# Recognition of a bacterial phospholipase/carboxylesterase/thioesterase domain by a nanobody

The site on this bacterial phospholipase/carboxylesterase/thioesterase domain-containing protein posed a problem of mixed chemistry. Aromatic and aliphatic side chains lay among charges and hydrogen-bonding groups, so a binder had to cover nonpolar surface without leaving polar atoms buried and unpaired. All structures were predicted, and every effect on binding was estimated from the modelled interfaces rather than measured.

Target sequence: MNKDIITIGDKQSADINLIWFHGYGANNWSFEPFIKLLNLNLDGRLHVIMPNATMDAGKRSWYPLPKYIDGKVEENNQGLLHSKKLISQLLDEHIDENKRIYLGGFSQGAALSLSMGLANDIKCEGIIAISGYVPSAQELSITNKDVEIYIAHGNKDMTITIDAYNKSIEFLKENGYEPIQFVDDCGHTISKRMIESLTSWLHEKL

Starting nanobody, numbered sequentially along the chain: QVQLQESGGGLVQAGGSLRLSCAASGSSEPIKDMGWYRQAPGKQREFVAISIFGKTIYAGSVKGRFTISRDNAKNTVYLQMNSLEPEDTAVYYCNVVYQMLPYWGQGTQVTVSA

This is the structural model for those sequences.
Amino acid sequence: MNKDIITIGDKQSADINLIWFHGYGANNWSFEPFIKLLNLNLDGRLHVIMPNATMDAGKRSWYPLPKYIDGKVEENNQGLLHSKKLISQLLDEHIDENKRIYLGGFSQGAALSLSMGLANDIKCEGIIAISGYVPSAQELSITNKDVEIYIAHGNKDMTITIDAYNKSIEFLKENGYEPIQFVDDCGHTISKRMIESLTSWLHEKL
Amino acid sequence: QVQLQESGGGLVQAGGSLRLSCAASGSSEPIKDMGWYRQAPGKQREFVAISIFGKTIYAGSVKGRFTISRDNAKNTVYLQMNSLEPEDTAVYYCNVVYQMLPYWGQGTQVTVSA
């Protein structure tokens, strides 16, 4: 019984299989309404798998958070790599390599999706990152050169600032990617306009 | 901290109707989505209906029989349940997602007798 995983849509009839990662301190229930709305907009053509991160100090977390020391960001790349290996192993039974696979998430989950998708920790053809960043960018071993990337962000986001978003975009462009970008007038959230923008992008991929 | 209070559950004969209410308090910003889930004994909690960004979404087993509605001024969501069947017997939970975190009510029992 998969009590820690929510699935939405029909695996056999769906065109795209999406793995959706929640944000830090949240859980998969936080995103079930958003995913159901997205799938309604796409006429039920997604099959979505929504795992839960393990608990760390009372909060669900995919990987160790960056620390801020003397005004600088210190990332734990070894902790990130370890977490990515465990997550890939956990999800192995839910992945059919003969199907179209997208990785996506919000906040920490968006960052995880970029990290795993760019490095082929899970082979995927698309990445959806809402309000995220590229974690440990300078140490990331990019091997998925053909992946398509959708990125959305709030210009008033005080958790992951628009400046941090811009640095992640610069990194992706320097590495040969042309992400589809959508910036809305909102904070750290998924806005209605982000859902509409993402719907349009996914329609083009179906 | 969002708090949710359900009401309107009870015992009803098959074919009957009930109206559930759920009032949300403790939010300083508008609540974008509100909805209903249910859990029968020995089963997993399952989706019933959601109201999100002006759209409504229903589980297939209740579509056409249940109607979700909202009063945004009162931060209250309703579930009108018509043509009730014994299989609708469950604890019904109100759910909101606020600031990207889920909140749940304590649940209200609905029992549909044959």
């Amino acid at each position: 019984m998969n009590k820690d995983i929510i699935t939405i849509g029909d695996k056999q009839s769906a065109d795209i299989n999406l793995i959706w990662f929640h944000g830090y301190g949240a859980n998969n229930w936080s995103f079930e309404p958003f995913i159901k709305l997205l799938n309604l907009n796409l006429d039920g053509r997604l099959h979505v798998i929504m795992p839960n991160a393990t608990m760390d100090a009372g909060k669900r977390s995919w990987y160790p958070l960056p620390k801020y020391i003397d005004g600088k960001v210190e990332e734990n790349n070894q902790g990130l790599l370890h977490s990515k290996k465990l997550i890939s192993q956990l999800l192995d039974e839910h992945i059919d390599e003969n199907k179209r696979i997208y990785l996506g998430g919000f906040s920490q989950g968006a960052a995880l999706s970029l990290s795993m998708g760019l490095a082929n920790d899970i082979k995927c053809e698309g990445i959806i990152a809402i309000s995220g960043y590229v974690p440990s960018a300078q140490e990331l071993s990019i091997t998925n050169k053909d992946v398509e990337i959708y990125i959305a962000h709030g210009n008033k986001d005080m958790t992951i600032t628009i400046d941090a978003y811009n640095k992640s975009i610069e990194f992706l462009k320097e590495n040969g990617y042309e992400p589809i970008q959508f910036v809305d007038d909102c904070g750290h959230t998924i806005s209605k306009r982000m859902i509409e923008s993402l719907t349009s992008w996914l329609h083009e991929k179906l | 901290q969002v708090q949710l209070q359900e009401s309107g559950g009870g015992l009803v004969q098959a074919g009957g109707s009930l109206r559930l209410s759920c009032a949300a308090s403790g939010s300083s910003e508008p609540i974008k989505d509100m909805g209903w889930y249910r859990q029968a004994p020995g089963k997993q909690r399952e989706f019933v209906a959601i109201s999100i960004f002006g759209k409504t979404i229903y589980a297939g087993s209740v579509k056409g029989r249940f109607t979700i509605s909202r009063d945004n001024a009162k931060n209250t969501v309703y579930l009108q349940m018509n043509s009730l069947e014994p299989e609708d017997t469950a604890v019904y939970y109100c759910n909101v997602v606020y600031q990207m975190l889920p909140y749940w009510g304590q649940g209200t029992q609905v029992t549909v007798s044959a």

The starting nanobody lay along a helical stretch of the target, from W29 to L40. Its CDR2 covered target P33, K36 and L37 and reached K192 and I195, while framework Y37, R45 and W104 met target W29. In CDR3, M100 reached target F31, F106, T189 and I190, and in CDR1, K32 hydrogen-bonded to target T189 and the I190 backbone. Each mutant was made from the incumbent, the best design up to that point, and compared with it. All substitutions were in the nanobody.

(1) I52L and F53W, both in CDR2, made the nanobody more likely to bind, by the model. L52 kept the isoleucine's contacts with target P33 and L37 and added F34. The larger ring of W53 retained target K192 and I195 and spread onto F34, L37, I190 and S191. Fuller coverage of this largely nonpolar patch probably explained the gain, though the share of each substitution was unknown. Both were carried forward.

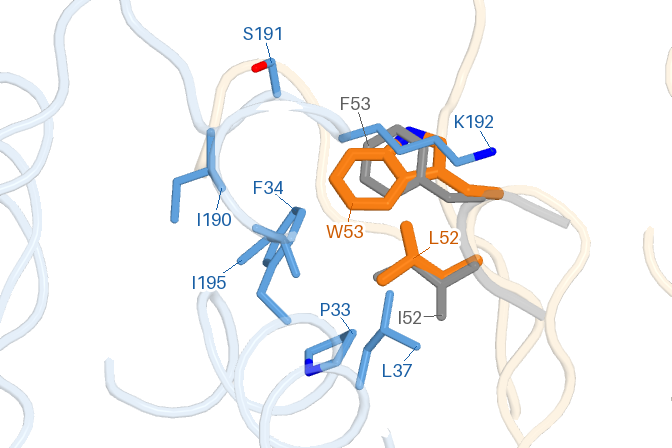
F53W and I52L near target F34, L37 and I195, with old side chains gray, new ones orange and target residues blue. Dashes in these pictures mark polar contacts in a single prediction; the discussion ignores those that don't recur across predictions.

(2) With W53E in CDR2 and P102H in CDR3, predicted binding became far less likely. The pose changed: E53 kept no stable hold on the target, and H102 left the proline's partners, target W29 and S30, for L65 and K67 and backbone hydrogen bonds with P66 and Y68. A carboxylate was plausibly a poor replacement for a ring against hydrophobic surface, and the new contacts evidently did not compensate. The incumbent stayed.

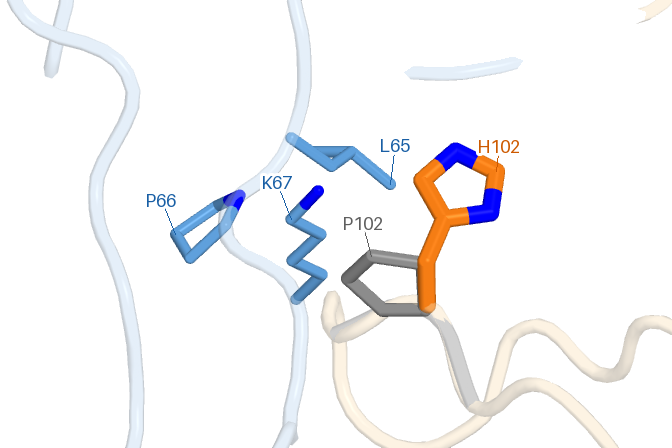
P102H with target L65, P66 and K67, the old binder laid onto the new pose.

(3) L52F in CDR2, combined with L101V in CDR3, gave a mutant much less likely to bind in the model. No reliable pose emerged, so its contacts could not be read. Phenylalanine may have crowded the space that L52 filled against target P33, F34 and L37, or the shorter valine may have fallen short of target A26. Neither was kept.

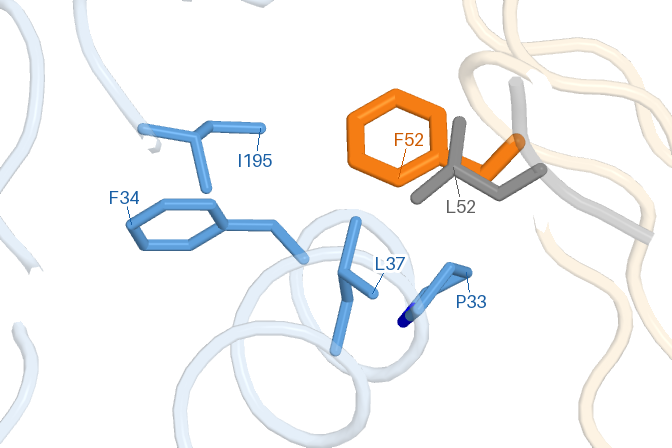
L52F beside target P33, F34, L37 and I195.

(4) The model rated I50P in CDR2 with P102I in CDR3 far less likely to bind, and could not place the mutant with confidence. I50 had rested on target P33, and P102 on target W29 and S30. Proline lacks an amide hydrogen and restricts the backbone, so it may have distorted the base of CDR2, although the branched isoleucine at 102 could also have contributed. Both were discarded.

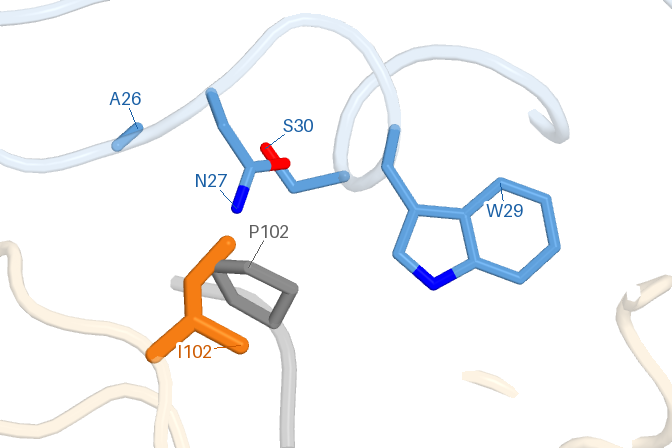
P102I near target A26, N27, W29 and S30.

(5) I50L and I57Y, both in CDR2, sharply lowered the modelled likelihood of binding. The pose was too uncertain to interpret. In the incumbent, I50 touched target P33 and I57 lay against target K36, L37 and L40. The leucine changed only the branching, whereas the tyrosine brought a long, rigid ring and a hydroxyl, making it the likelier misfit. The incumbent was retained.

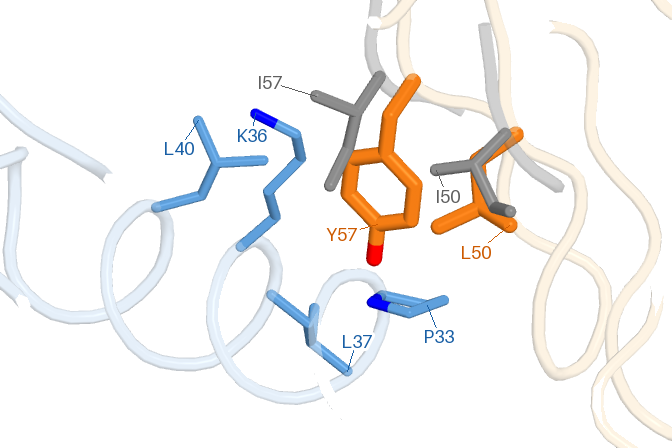
I57Y and I50L with target P33, K36, L37 and L40.

(6) The CDR3 pair V97Q and M100T was far less likely to bind, according to the model, and yielded no dependable complex. V97 had covered target S30, P33 and F34. M100 had reached target F31, F34, F106, T189 and I190, with its backbone hydrogen-bonded to S30. Both substitutions put polar groups into mostly nonpolar surroundings, and threonine also lacked the reach of methionine. The pair was dropped.

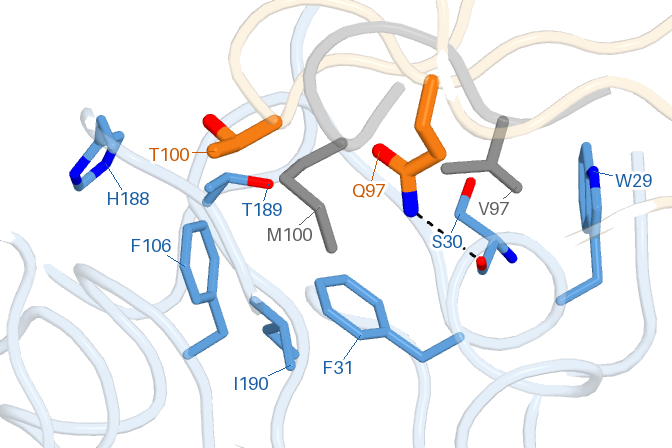
M100T and V97Q among target S30, F31, F106, T189 and I190.

(7) W53Q in CDR2 and M100I in CDR3 left the nanobody much less likely to bind, by prediction. Its position on the target was unresolved. Glutamine removed the ring that had spanned target F34, L37 and I195, while isoleucine, though hydrophobic, branches close to the backbone and may not have followed methionine's path toward target F106. Either could have accounted for the loss, and neither was adopted.

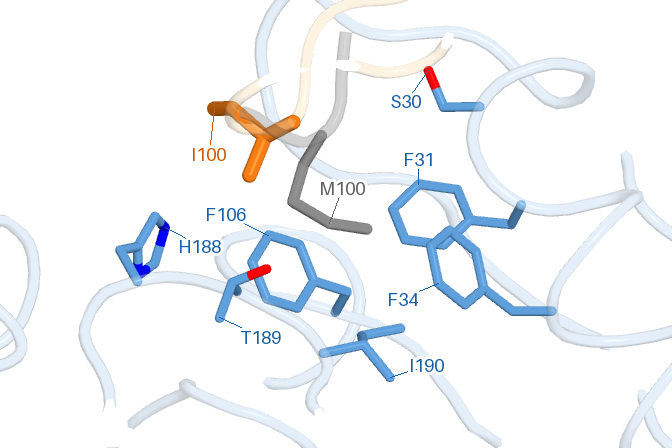
M100I near target F31, F34, F106 and I190, the mutant laid onto the earlier design's pose.

(8) When V97F and M100V were made in CDR3, the computed likelihood of binding fell steeply. F97 touched target F34 but lost S30 and P33. V100 still met target F31, F106 and T189, but lost F34, I190 and the backbone hydrogen bond to S30. Nanobody Y37 also parted from target E32, and nanobody L52 from target F34. Enlarging one side chain while shortening the other seemed to unseat the wider interface despite preserving hydrophobicity. The incumbent remained.

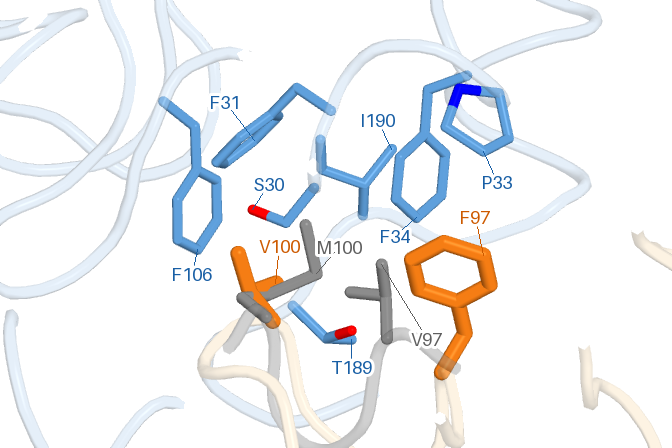
M100V and V97F with target F31, P33, F34, F106 and I190.

(9) K32R in CDR1 with P102R in CDR3 was judged by the model far less likely to bind. R102 lay against target W29, S30 and P33, hydrogen-bonded to the W29 backbone and formed a salt bridge with target E32. R32, however, lost the lysine's hydrogen bonds to target T189 and I190 and found no lasting partner. Nanobody L52, W53 and M100 all came away from target F34, suggesting that the new ion pair did not repay the lost bonds and packing. Both arginines were rejected.

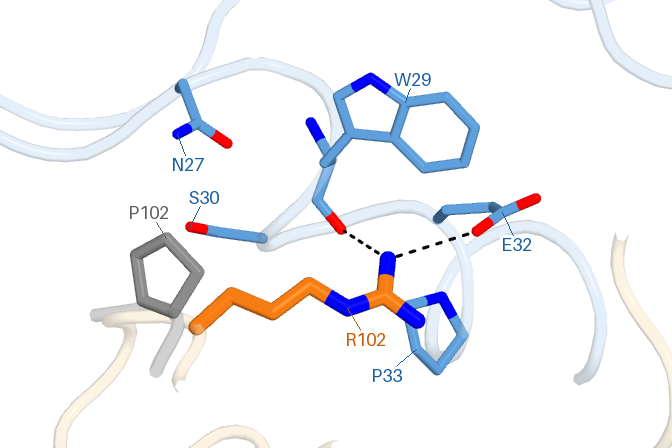
P102R beside target W29, S30, E32 and P33.

(10) I50L in CDR2 and P102S in CDR3 raised the modelled likelihood of binding. L50 sat on target P33 as isoleucine had. S102 kept target W29 and S30 and gained a backbone hydrogen bond to S30, plausibly because replacing proline supplied an amide hydrogen. This mutant became the incumbent. Its tolerance of L50 also pointed to I57Y as the main liability in mutant 5.

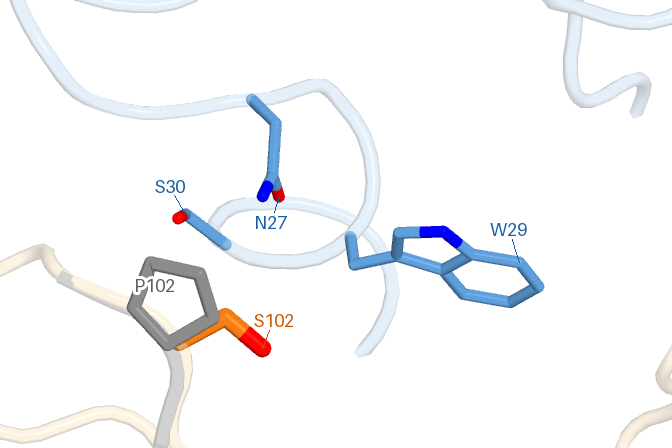
P102S with target N27, W29 and S30.

(11) A mutant carrying K55W in CDR2 and M100Y in CDR3 was much less likely to bind, by the model. It produced no trustworthy pose. K55 had touched target L37, and M100 had fitted among target F31, F34, F106, T189 and I190. Both flexible chains gave way to bulky rings, and tyrosine may have been too rigid for the methionine's site, though the effects could not be separated. Neither was carried forward.

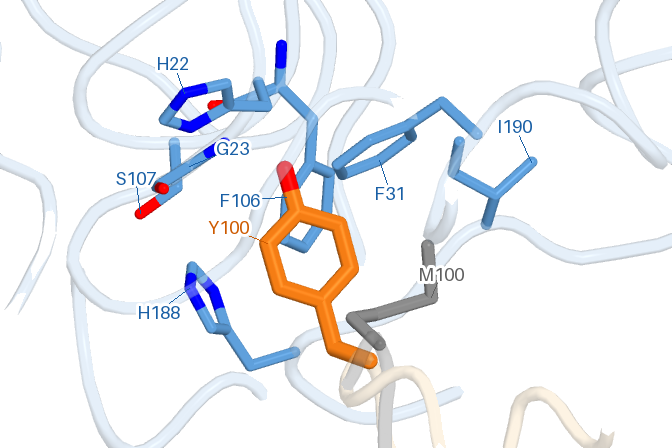
M100Y near target F31, F106, H188 and I190, the mutant laid onto the earlier design's pose.

(12) L50I in CDR2 with S102A in CDR3 left the predicted likelihood of binding essentially unchanged. I50 still met target P33, and A102 kept target W29 and the backbone hydrogen bond to S30, which suggested that the serine hydroxyl was dispensable. Nanobody K32 lost its hydrogen bonds to target T189 and I190, and nanobody D33 left target P33; the contacts did not explain why this cost so little. The incumbent was kept.

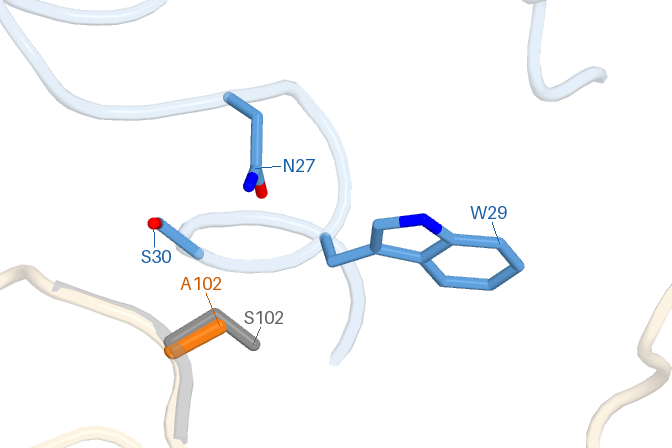
S102A beside target N27, W29 and S30.

(13) D33F in CDR1 and L52S in CDR2 made binding far less likely in the model. F33 added target F34 to the aspartate's contact with target P33, but S52 gave up P33 and F34 and only grazed L37. Nanobody W53 lost target F34, and nanobody K32 its hydrogen bonds. The serine probably left a gap over the helix, while the new ring may have displaced its neighbours. Both were set aside.

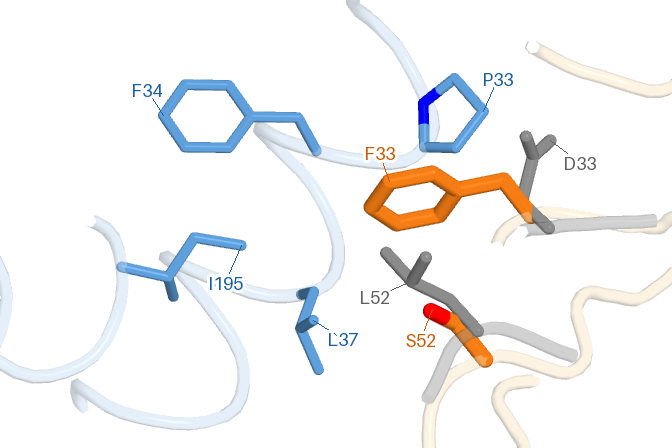
D33F and L52S with target P33, F34, L37 and I195.

(14) For D33L in CDR1 with L101N in CDR3, the model indicated a much lower likelihood of binding. L33 touched target P33 and F34, but N101 lost the leucine's contact with target A26 and merely brushed G25 and S30. Nanobody K32 again lost its hydrogen bonds, and nanobody L52 left target P33. Crowding at position 33, lost nonpolar contact at 101, or both may have been responsible. The incumbent stood.

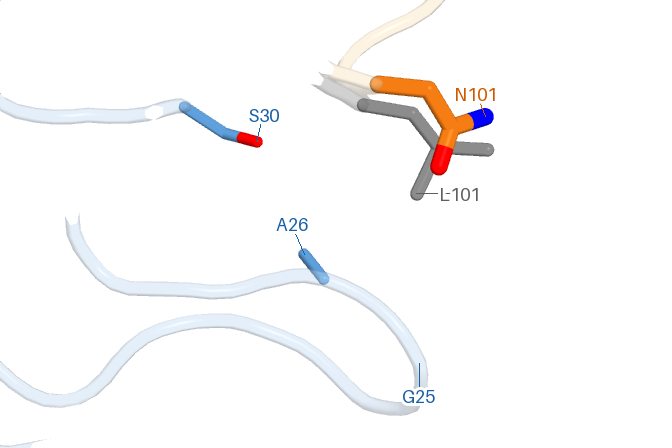
L101N near target G25, A26 and S30.

(15) L50K in CDR2, paired with S102A in CDR3, was far less likely to bind, by the model, and no convincing pose was found. Alanine at 102, next to target W29 and S30, had been tolerated in mutant 12, so the lysine was the probable cause. It would have put a positive charge where leucine covered target P33, close to target K36. The pair was not kept.

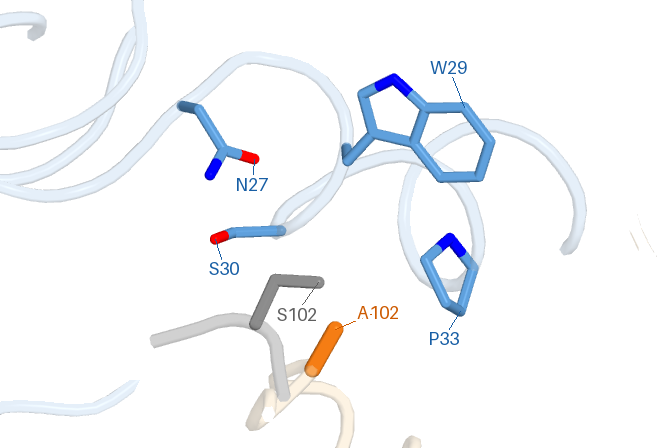
S102A with target N27, W29, S30 and P33.

(16) D33S in CDR1 and W53F in CDR2 gave a mutant that the model found more likely to bind. S33 kept the contact with target P33, and F53 held target F34, L37, S191 and K192 while releasing I195. Nanobody K32 gained packing against target T189 and nanobody L50 against target K36, although framework R45 left target W29. A small, neutral serine may have been easier to bury than aspartate, but neither substitution was tested alone. Both were retained.

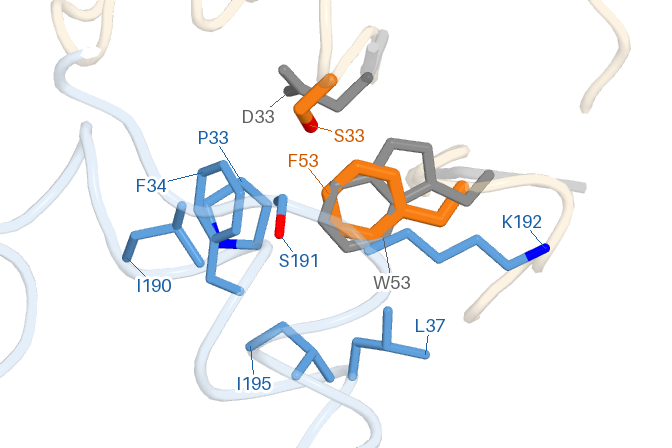
W53F and D33S with target P33, F34, L37, S191 and K192.

Mutant 16 was the best design overall. It differed from the start by D33S, I50L, I52L and P102S, position 53 having returned to phenylalanine. By the model, it was far more likely to bind than the starting nanobody, and its interface was predicted with confidence.

Final nanobody: QVQLQESGGGLVQAGGSLRLSCAASGSSEPIKSMGWYRQAPGKQREFVALSLFGKTIYAGSVKGRFTISRDNAKNTVYLQMNSLEPEDTAVYYCNVVYQMLSYWGQGTQVTVSA

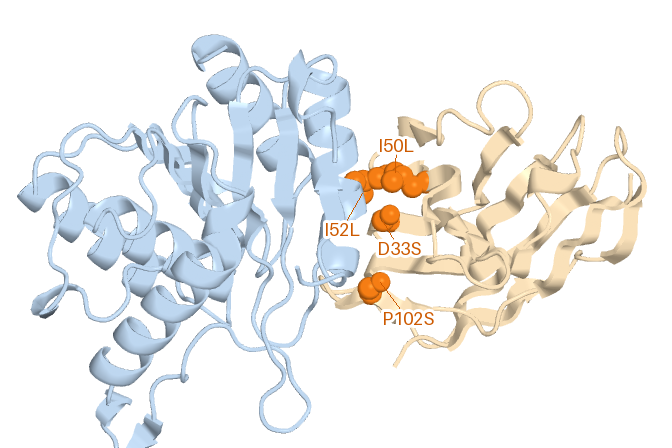
The final complex, with the target pale blue, the nanobody pale orange and side chains that differ from the start as orange spheres.

The predictions favored close nonpolar coverage of target P33, F34 and L37, with leucine or isoleucine at nanobody position 50, leucine at 52, an aromatic ring at 53, isoleucine at 57 and valine at 97. They favored the long, flexible M100 against target F31, F106 and I190, and L101 against target A26. Among the smaller residues, the preferred designs had serine at 33, and serine or alanine at 102 with its backbone bonded to target S30. In the final model, nanobody K32 bonded to target T189 and I190, and framework Y37 to target E32, while Y37 and W104 covered target W29.

Because substitutions came in pairs, the cautions applied to combinations. The model disfavored mutants with proline or lysine at 50, polar side chains at 52, 53, 97 or 101, rings at 52, 57 or 97, bulky hydrophobes at 33, or any tested replacement of M100. Neither extra bulk nor a new salt bridge improved predicted binding when the packing around target P33 and F34 was disturbed.